Substitutions in an Antibody Fv Directed at an Aeromonas Needle Subunit

An aspartate on a helix of the target places a negative charge among the amide and hydrophobic side chains of the site considered here. The target is the EscF/YscF/HrpA family major subunit of the Aeromonas type III secretion needle, and the binder is an antibody Fv. All structures and outcomes are computed predictions, and binding has not been measured.

Target sequence: MDNVKALLNTSVADAKSSLECLLMSNPQQALDDAQLAVDFINQYGQAINQKSRMAMLATIVSKARKRLVK

Starting design: VH: QVQLVQSGAEVKKPGASVKVSCKASGYTFTHFAMHWVRQAPGQGLEWMGRINPLDGNTKYAPRLQDRVTMTRDTSTSTVYMELSSLRSEDTAVYYCARLLLNKYSAYWGQGTTVTVSS VL: DVVMTQSPLSLPVTLGQPASISCKSSQSLVDVIDVNRLHWFQQRPGQSPRRLIYKASNRDSGVPDRFSGSGSGTDFTLKISRVEAEDVGVYYCMQNIQQPYTFGQGTRLEIK

The predicted pose of the binder on its target:
């Protein structure tokens, strides 16, 4: 939960860096965190730099899904 | 255990206002939006709006925007919904709900019946 | 607003038989990460709504496996493989792709 709140409240670049680091060590957790961040954005109907943040989150989800398909 | 406990039933005359409370427990209050959904007798569900308990930011359904106000008190983990200029069409059961729609389950309050009659 | 259309609105079913409820949206409910933002709720007589299915096909905790959800884009289905007496109530689909969130009209399931 705290990691996901940080993904919403830090810069898109910082959030991306955090998630790419997590992709290296735990792609399932990166997927889960990115999906939950999207759920929070949908719940509130807004986010800081929403368009860029959603695009970054979609990229992370795509990368994580690819890693989890052997 | 997550609970959403709402205030008791209200009977109001047309033109009055009603304020319904929803006390949350069993989770971190400021992490999840609180939604209000109403249901007129024999009718379906209508989303009224939501509040972000962290900063108090609100979004209201356009049909109700001029008459609805949502507030919160973080010290008591309570959300309030106030509907003004009541009409008979506002007779309904009013629910608060946590609607974060992922593995974190949705939770609904028990409902508050508001009756508007002359 | 996204319009959600359920059919049928009234569904009498013989105990032990299957039931199927359709929900159609006026626009795609697929988000940027290919998730269908469509959810199913059950409201038993006199009770608050309860979530059954989230994101089209995921069964909520404690929901019997006779309930399943399917579909994508604009066309979604809730199925009950064998209807039991406790399944009587009204079923709603809901979208959260955009605010305002909107519900289908509801499908009243009854034992005939």
């Amino acid at each position: 939960m705290d990691n996901v709140k940080a993904l919403l409240n830090t810069s898109v670049a910082d959030a991306k860096s955090s998630l790419e680091c997590l992709l290296m060590s735990n792609p399932q957790q990166a997927l889960d965190d990115a999906q939950l961040a999207v759920d929070f954005i949908n719940q509130y109907g807004q986010a800081i730099n929403q368009k860029s943040r959603m695009a970054m989150l979609a990229t992370i989800v795509s990368k994580a899904r690819k890693r989890l398909v052997k | 255990q997550v609970q959403l406990v709402q205030s008791g039933a209200e009977v109001k005359k047309p033109g009055a206002s009603v304020k319904v409370s929803c006390k949350a427990s069993g989770y971190t209050f400021t992490h999840f939006a609180m939604h209000w959904v109403r249901q007129a007798p024999g009718q379906g569900l209508e989303w009224m709006g939501r509040i972000n308990p962290l900063d108090g930011n609100t979004k209201y359904a356009p049909r109700l925007q001029d008459r609805v106000t949502m507030t919160r008190d973080t010290s008591t983990s309570t959300v309030y919904m106030e509907l003004s200029s009541l009409r008979s069409e506002d007779t309904a059961v009013y629910y608060c709900a946590r609607l974060l729609l992922n593995k974190y389950s949705a939770y609904w309050g028990q409902g508050t019946t508001v009756t508007v009659s002359s | 607003d996204v319009v959600m259309t359920q059919s049928p609105l009234s569904l009498p079913v013989t105990l032990g038989q299957p039931a199927s409820i359709s929900c159609k949206s006026s626009q795609s409910l697929v988000d940027v990460i290919d998730v269908n933002r469509l959810h199913w709720f059950q409201q038993r007589p006199g009770q608050s709504p309860r979530r059954l299915i989230y994101k089209a096909s995921n069964r909520d905790s404690g929901v019997p496996d006779r309930f399943s959800g399917s579909g994508s884009g604009t066309d979604f289905t809730l199925k009950i493989s064998r209807v039991e007496a406790e399944d009587v109530g009204v079923y709603y689909c809901m979208q959260n792709i955009q605010q305002p969130y909107t519900f289908g009209q509801g499908t009243r399931l009854e034992i005939k």

Numbering runs sequentially along each chain, not by an antibody scheme. In the starting model, target Asp39 forms salt bridges with light-chain Arg37 and Lys55 and a hydrogen bond with heavy-chain Asn102. The heavy chain covers target Gln43 and Tyr44, while the light chain reaches a hydrophobic patch nearby. Each trial is compared with the working design, the best so far, and its substitutions are kept only if it comes out ahead.

The first trial puts aspartate in place of heavy-chain Thr30, which grazes target Tyr44. The prediction is essentially unchanged. The aspartate makes no lasting contact, suggesting a peripheral position.

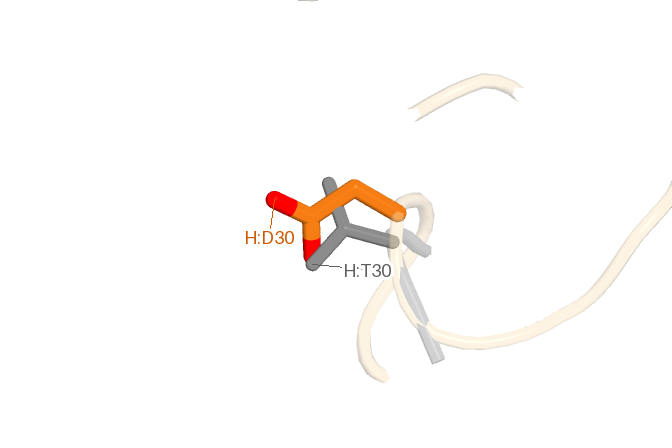
Aspartate in place of heavy-chain Thr30, with the old side chain gray and the new orange; target residues, blue in other close-ups, are too distant to appear. These views use one predicted model apiece and draw its polar contacts as dashes; some don't hold up in repeat predictions, and the text doesn't count them.

The second trial combines valine in place of the same Thr30 with aspartate in place of light-chain Arg37, a salt-bridge partner of target Asp39. The pair underperforms in silico, and no reliable complex emerges. Repulsion between the two aspartates is a plausible cause, although neither substitution is tested alone.

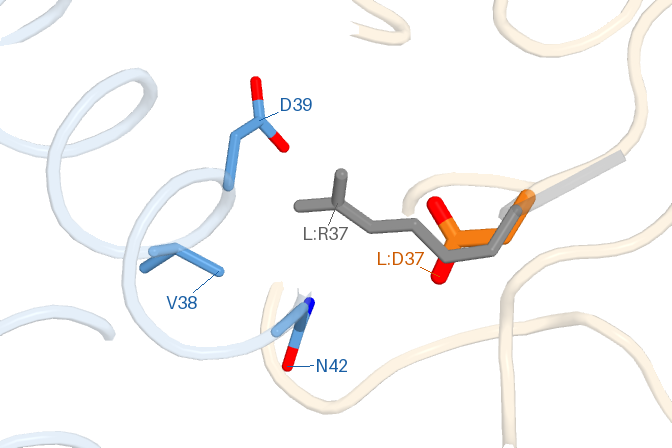
Aspartate in place of light-chain Arg37, with target Val38, Asp39 and Asn42.

Next come asparagine in place of heavy-chain Phe32, which rests against target Met1, and isoleucine in place of heavy-chain Leu99, which brushes target Gln43. The result is about level with the working design. The asparagine lightly touches target Phe40, Gln43 and Tyr44, and the isoleucine has no persistent partner. A new backbone hydrogen bond from heavy-chain Ala33 to target Tyr44 may offset the lost packing.

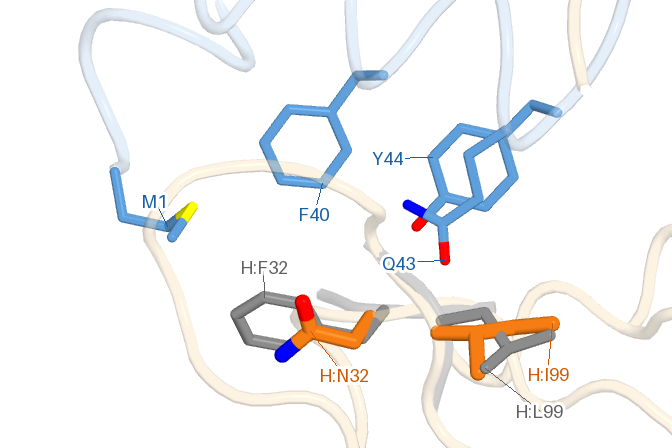
Asparagine and isoleucine in place of heavy-chain Phe32 and Leu99, with target Met1, Phe40, Gln43 and Tyr44.

Alanine in place of heavy-chain Thr58 alters a CDR-H2 residue with no stable target contact. Predicted affinity holds steady, presumably because the alanine also stays out of the interface.

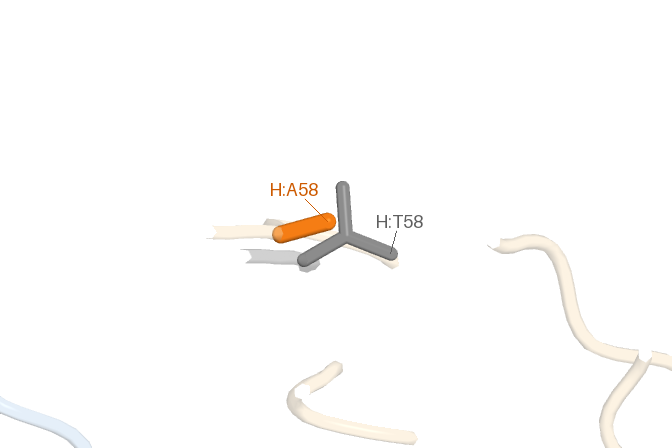
Alanine in place of heavy-chain Thr58, with no target residue near enough to draw.

Tyrosine in place of heavy-chain Leu100 enlarges a CDR-H3 side chain lying against target Asp39, Phe40 and Gln43. The variant is comparable by the score. The ring keeps those contacts and adds target Leu36, so this surface seems to accept extra bulk without rewarding it.

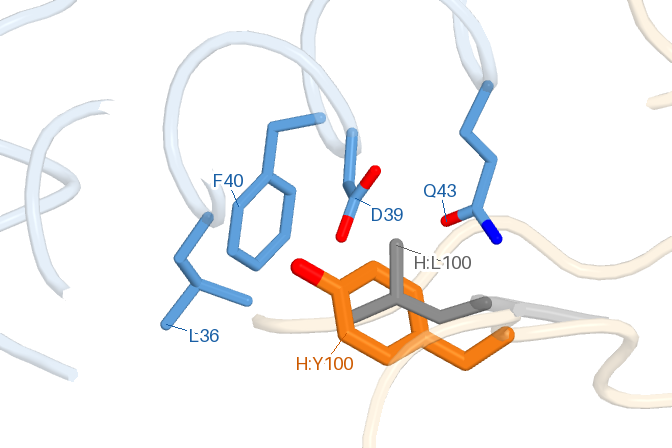
Tyrosine in place of heavy-chain Leu100, with target Leu36, Asp39, Phe40 and Gln43.

In CDR-L1, tyrosine is tried in place of light-chain Val35, which only just reaches target Arg65. Neither design leads in the prediction. The tyrosine lies against target Gln35 and hydrogen-bonds to it, but these contacts bring no evident benefit.

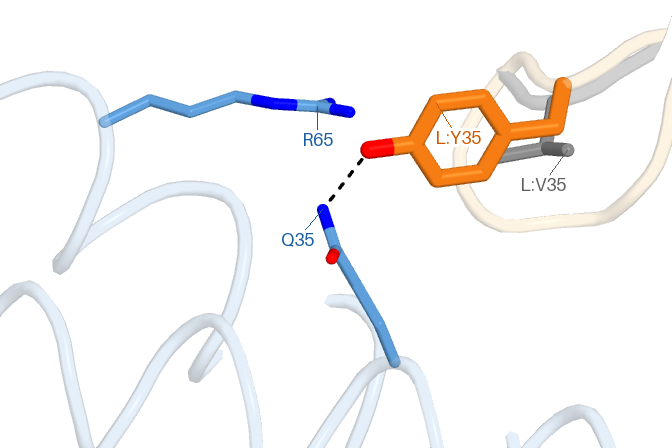
Tyrosine in place of light-chain Val35, with target Gln35 and Arg65.

The same loop then receives tryptophan in place of light-chain Ile33 and glutamine in place of light-chain Asp34. The isoleucine sits among target Gln35, Val38, Ala58 and Val61, and its backbone hydrogen-bonds to target Arg65, which the aspartate skims. This variant is expected to be a far weaker binder, and it cannot be placed on the target with confidence. The indole may be too large for the patch, though the lost negative charge could also matter.

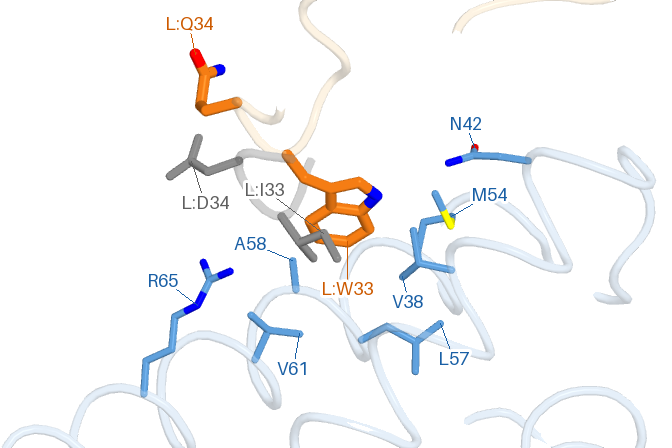
Tryptophan and glutamine in place of light-chain Ile33 and Asp34, with target residues including Val38, Ala58, Val61 and Arg65.

Another trial pairs valine in place of light-chain Ile33 with leucine in place of heavy-chain Ala33. The alanine fits against target Gln43 and Tyr44, with a backbone hydrogen bond to the former. The combination comes out behind in the prediction, and its geometry is uncertain. Leucine may crowd a close contact, valine may underfill the hydrophobic patch, or both.

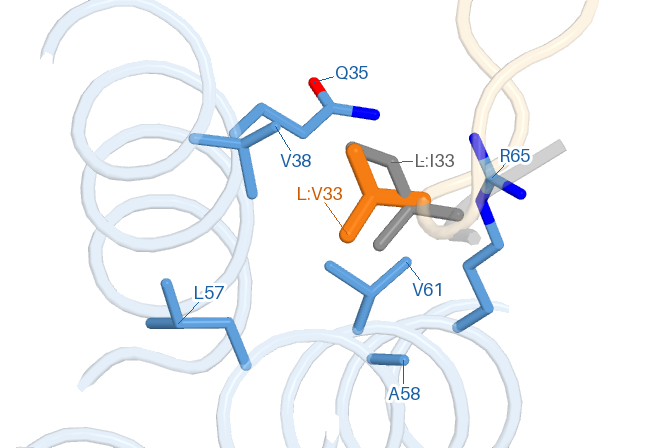
Valine in place of light-chain Ile33, with target residues including Gln35, Val38, Ala58 and Val61.

Arginine in place of heavy-chain Leu101 changes a CDR-H3 residue in marginal contact with target Asp39. The variant is far inferior by the score and yields no dependable binding mode. So slight a contact does not explain the loss; perhaps the leucine supports the loop in a way that a charged side chain cannot.

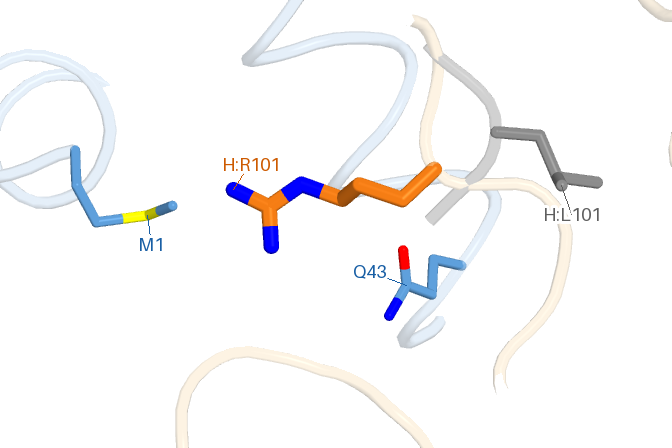
Arginine in place of heavy-chain Leu101, with target Met1 and Gln43.

Aspartate is next put in place of heavy-chain His31, which leans on target Met1 and hydrogen-bonds through its backbone to target Tyr44. The substitution is expected to enhance affinity and enters the working design. The aspartate retains the backbone bond and meets target Lys5 in a salt bridge. This charge pairing probably explains the gain, since aspartate at neighboring position 30 finds no partner and has little effect.

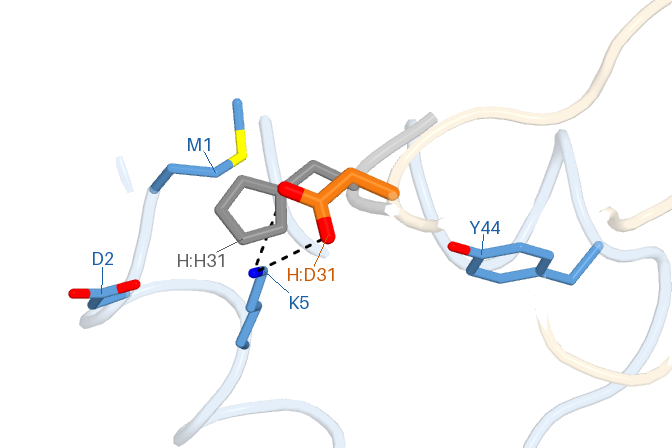
Aspartate in place of heavy-chain His31, with target Met1, Asp2, Lys5 and Tyr44.

Tyrosine in place of light-chain Ile33 returns to the patch around target Val38, Ala58 and Val61. It is expected to reduce affinity, so isoleucine stays. The ring leaves target Gln35 but reaches Met54 and Leu57, hydrogen-bonding to the Met54 backbone. Light-chain Asp34 gains a salt bridge to target Arg65 and heavy-chain Phe32 a backbone bond to target Tyr44, while heavy-chain Leu100 loses its packing against target Asp39. The larger residue may shift the Fv at a cost that the added contacts do not repay.

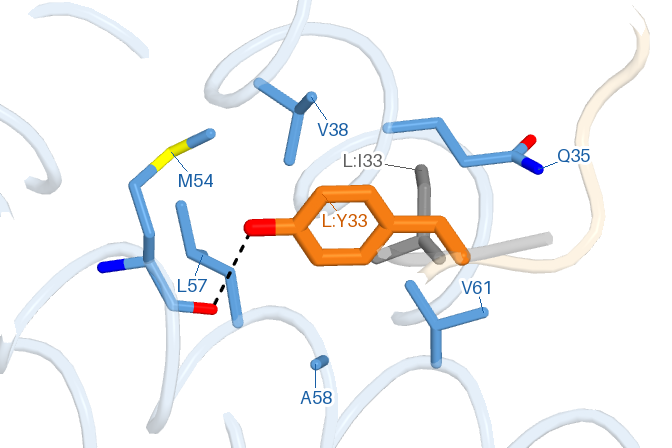
Tyrosine in place of light-chain Ile33, with target Gln35, Val38, Met54, Leu57, Ala58 and Val61.

In CDR-L3, tryptophan goes in place of light-chain Tyr101, which hydrogen-bonds to target Asn42. The variant outperforms the working design in silico and replaces it. The indole lies against target Gln43, while the tyrosine's bond disappears, as does one from heavy-chain Arg50 to the Gln43 backbone. Broad aromatic packing appears to be worth more here than those polar contacts.

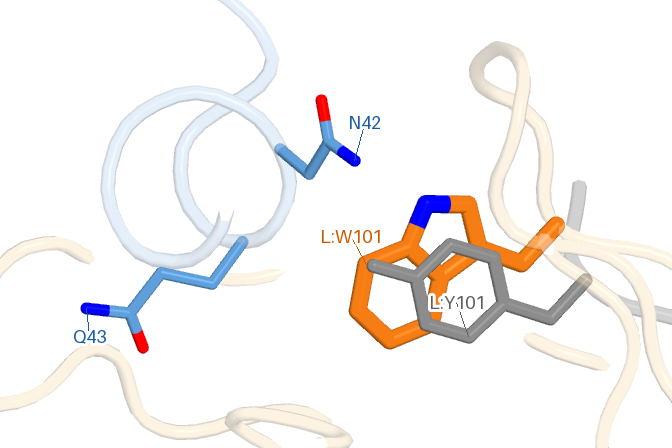
Tryptophan in place of light-chain Tyr101, with target Asn42 and Gln43.

Arginine in place of heavy-chain Asn52 lengthens a side chain that abuts target Tyr44. The result is inferior by the score and is set aside. Arginine still touches Tyr44, but heavy-chain Asn57 loses its hydrogen bond to target Gln46, suggesting that the long, charged residue disturbs its CDR-H2 neighbor.

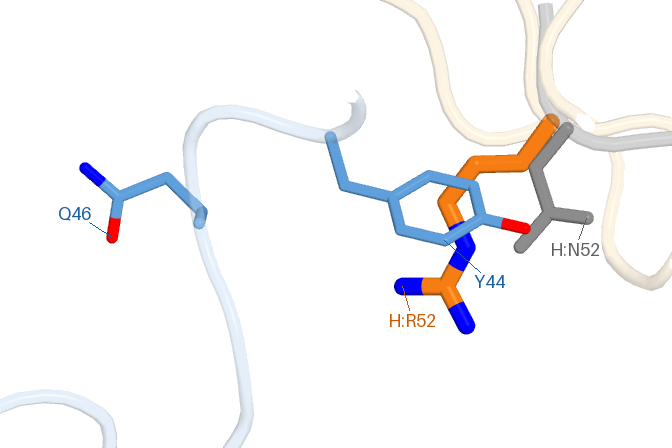
Arginine in place of heavy-chain Asn52, with target Tyr44 and Gln46.

A further trial joins aspartate in place of heavy-chain Asn57, the partner of target Gln46, with glycine in place of heavy-chain Ser105, which has no regular target contact. The pair comes out ahead in the prediction, and both are kept. Aspartate preserves the bond to Gln46, glycine stays off the target, and light-chain Asn96 gains a backbone hydrogen bond to target Asn42. A better hydrogen-bond acceptor or a more pliable CDR-H3 could be responsible; the trial does not separate them.

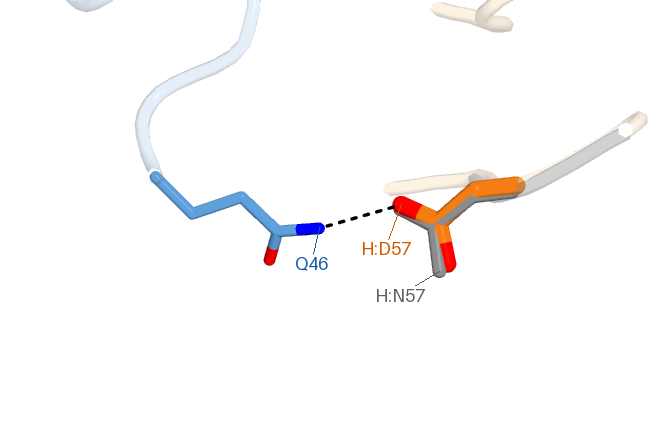
Aspartate in place of heavy-chain Asn57, with target Gln46.

Tryptophan in place of heavy-chain Tyr104 expands a ring that rests on target Leu36. Expected affinity is about the same, and tyrosine remains. The indole also reaches target Met1 and Phe40, but the smaller ring apparently suffices.

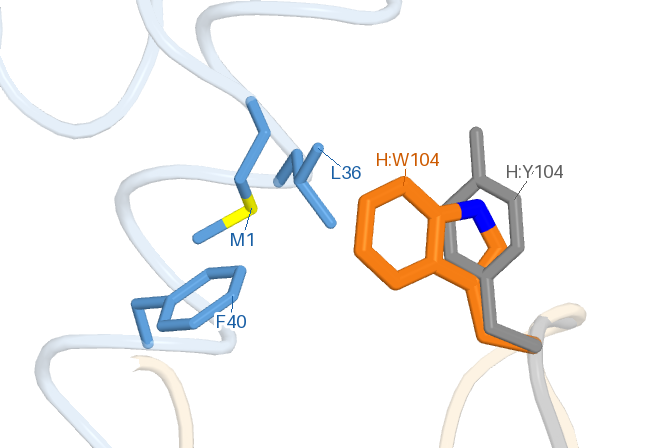
Tryptophan in place of heavy-chain Tyr104, with target Met1, Leu36 and Phe40.

The best design of the series carries heavy-chain Asp31, Asp57 and Gly105 with light-chain Trp101. It is expected to be a much stronger binder than the starting design, although its interface is modelled with only moderate confidence.

Final design: VH: QVQLVQSGAEVKKPGASVKVSCKASGYTFTDFAMHWVRQAPGQGLEWMGRINPLDGDTKYAPRLQDRVTMTRDTSTSTVYMELSSLRSEDTAVYYCARLLLNKYGAYWGQGTTVTVSS VL: DVVMTQSPLSLPVTLGQPASISCKSSQSLVDVIDVNRLHWFQQRPGQSPRRLIYKASNRDSGVPDRFSGSGSGTDFTLKISRVEAEDVGVYYCMQNIQQPWTFGQGTRLEIK

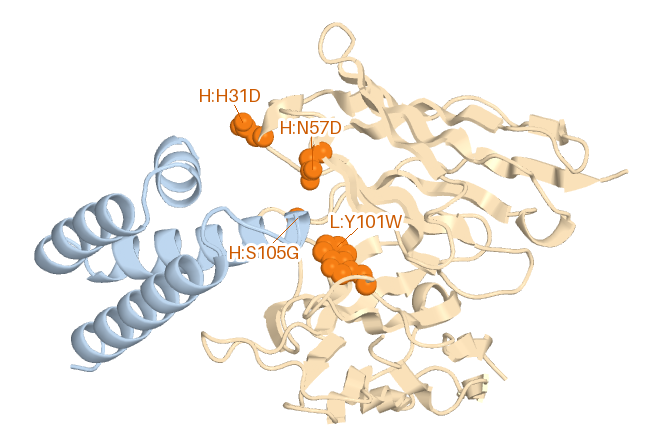
The whole final complex, with the target pale blue, the binder pale orange and side chains that differ from the start as orange spheres.

The predictions favor a binder that complements the target's charges, with light-chain Arg37 and Lys55 facing Asp39, supported by heavy-chain Asn102, and an acidic heavy-chain residue 31 facing Lys5. Around target Gln43 and Tyr44, they favor tryptophan at light-chain 101, a compact residue at heavy-chain 52 and, less certainly, a small one at heavy-chain 33. An acceptor at heavy-chain 57 serves target Gln46, with aspartate favored in combination with heavy-chain Gly105. Isoleucine at light-chain 33 fares best among the residues tried on the hydrophobic patch, whereas heavy-chain 100 and 104 tolerate larger aromatic side chains without gain. The predictions argue against arginine at heavy-chain 52 or 101, bulky rings at light-chain 33 and, probably, a negative charge opposite target Asp39. Additional contacts alone are a poor guide to predicted affinity at this site.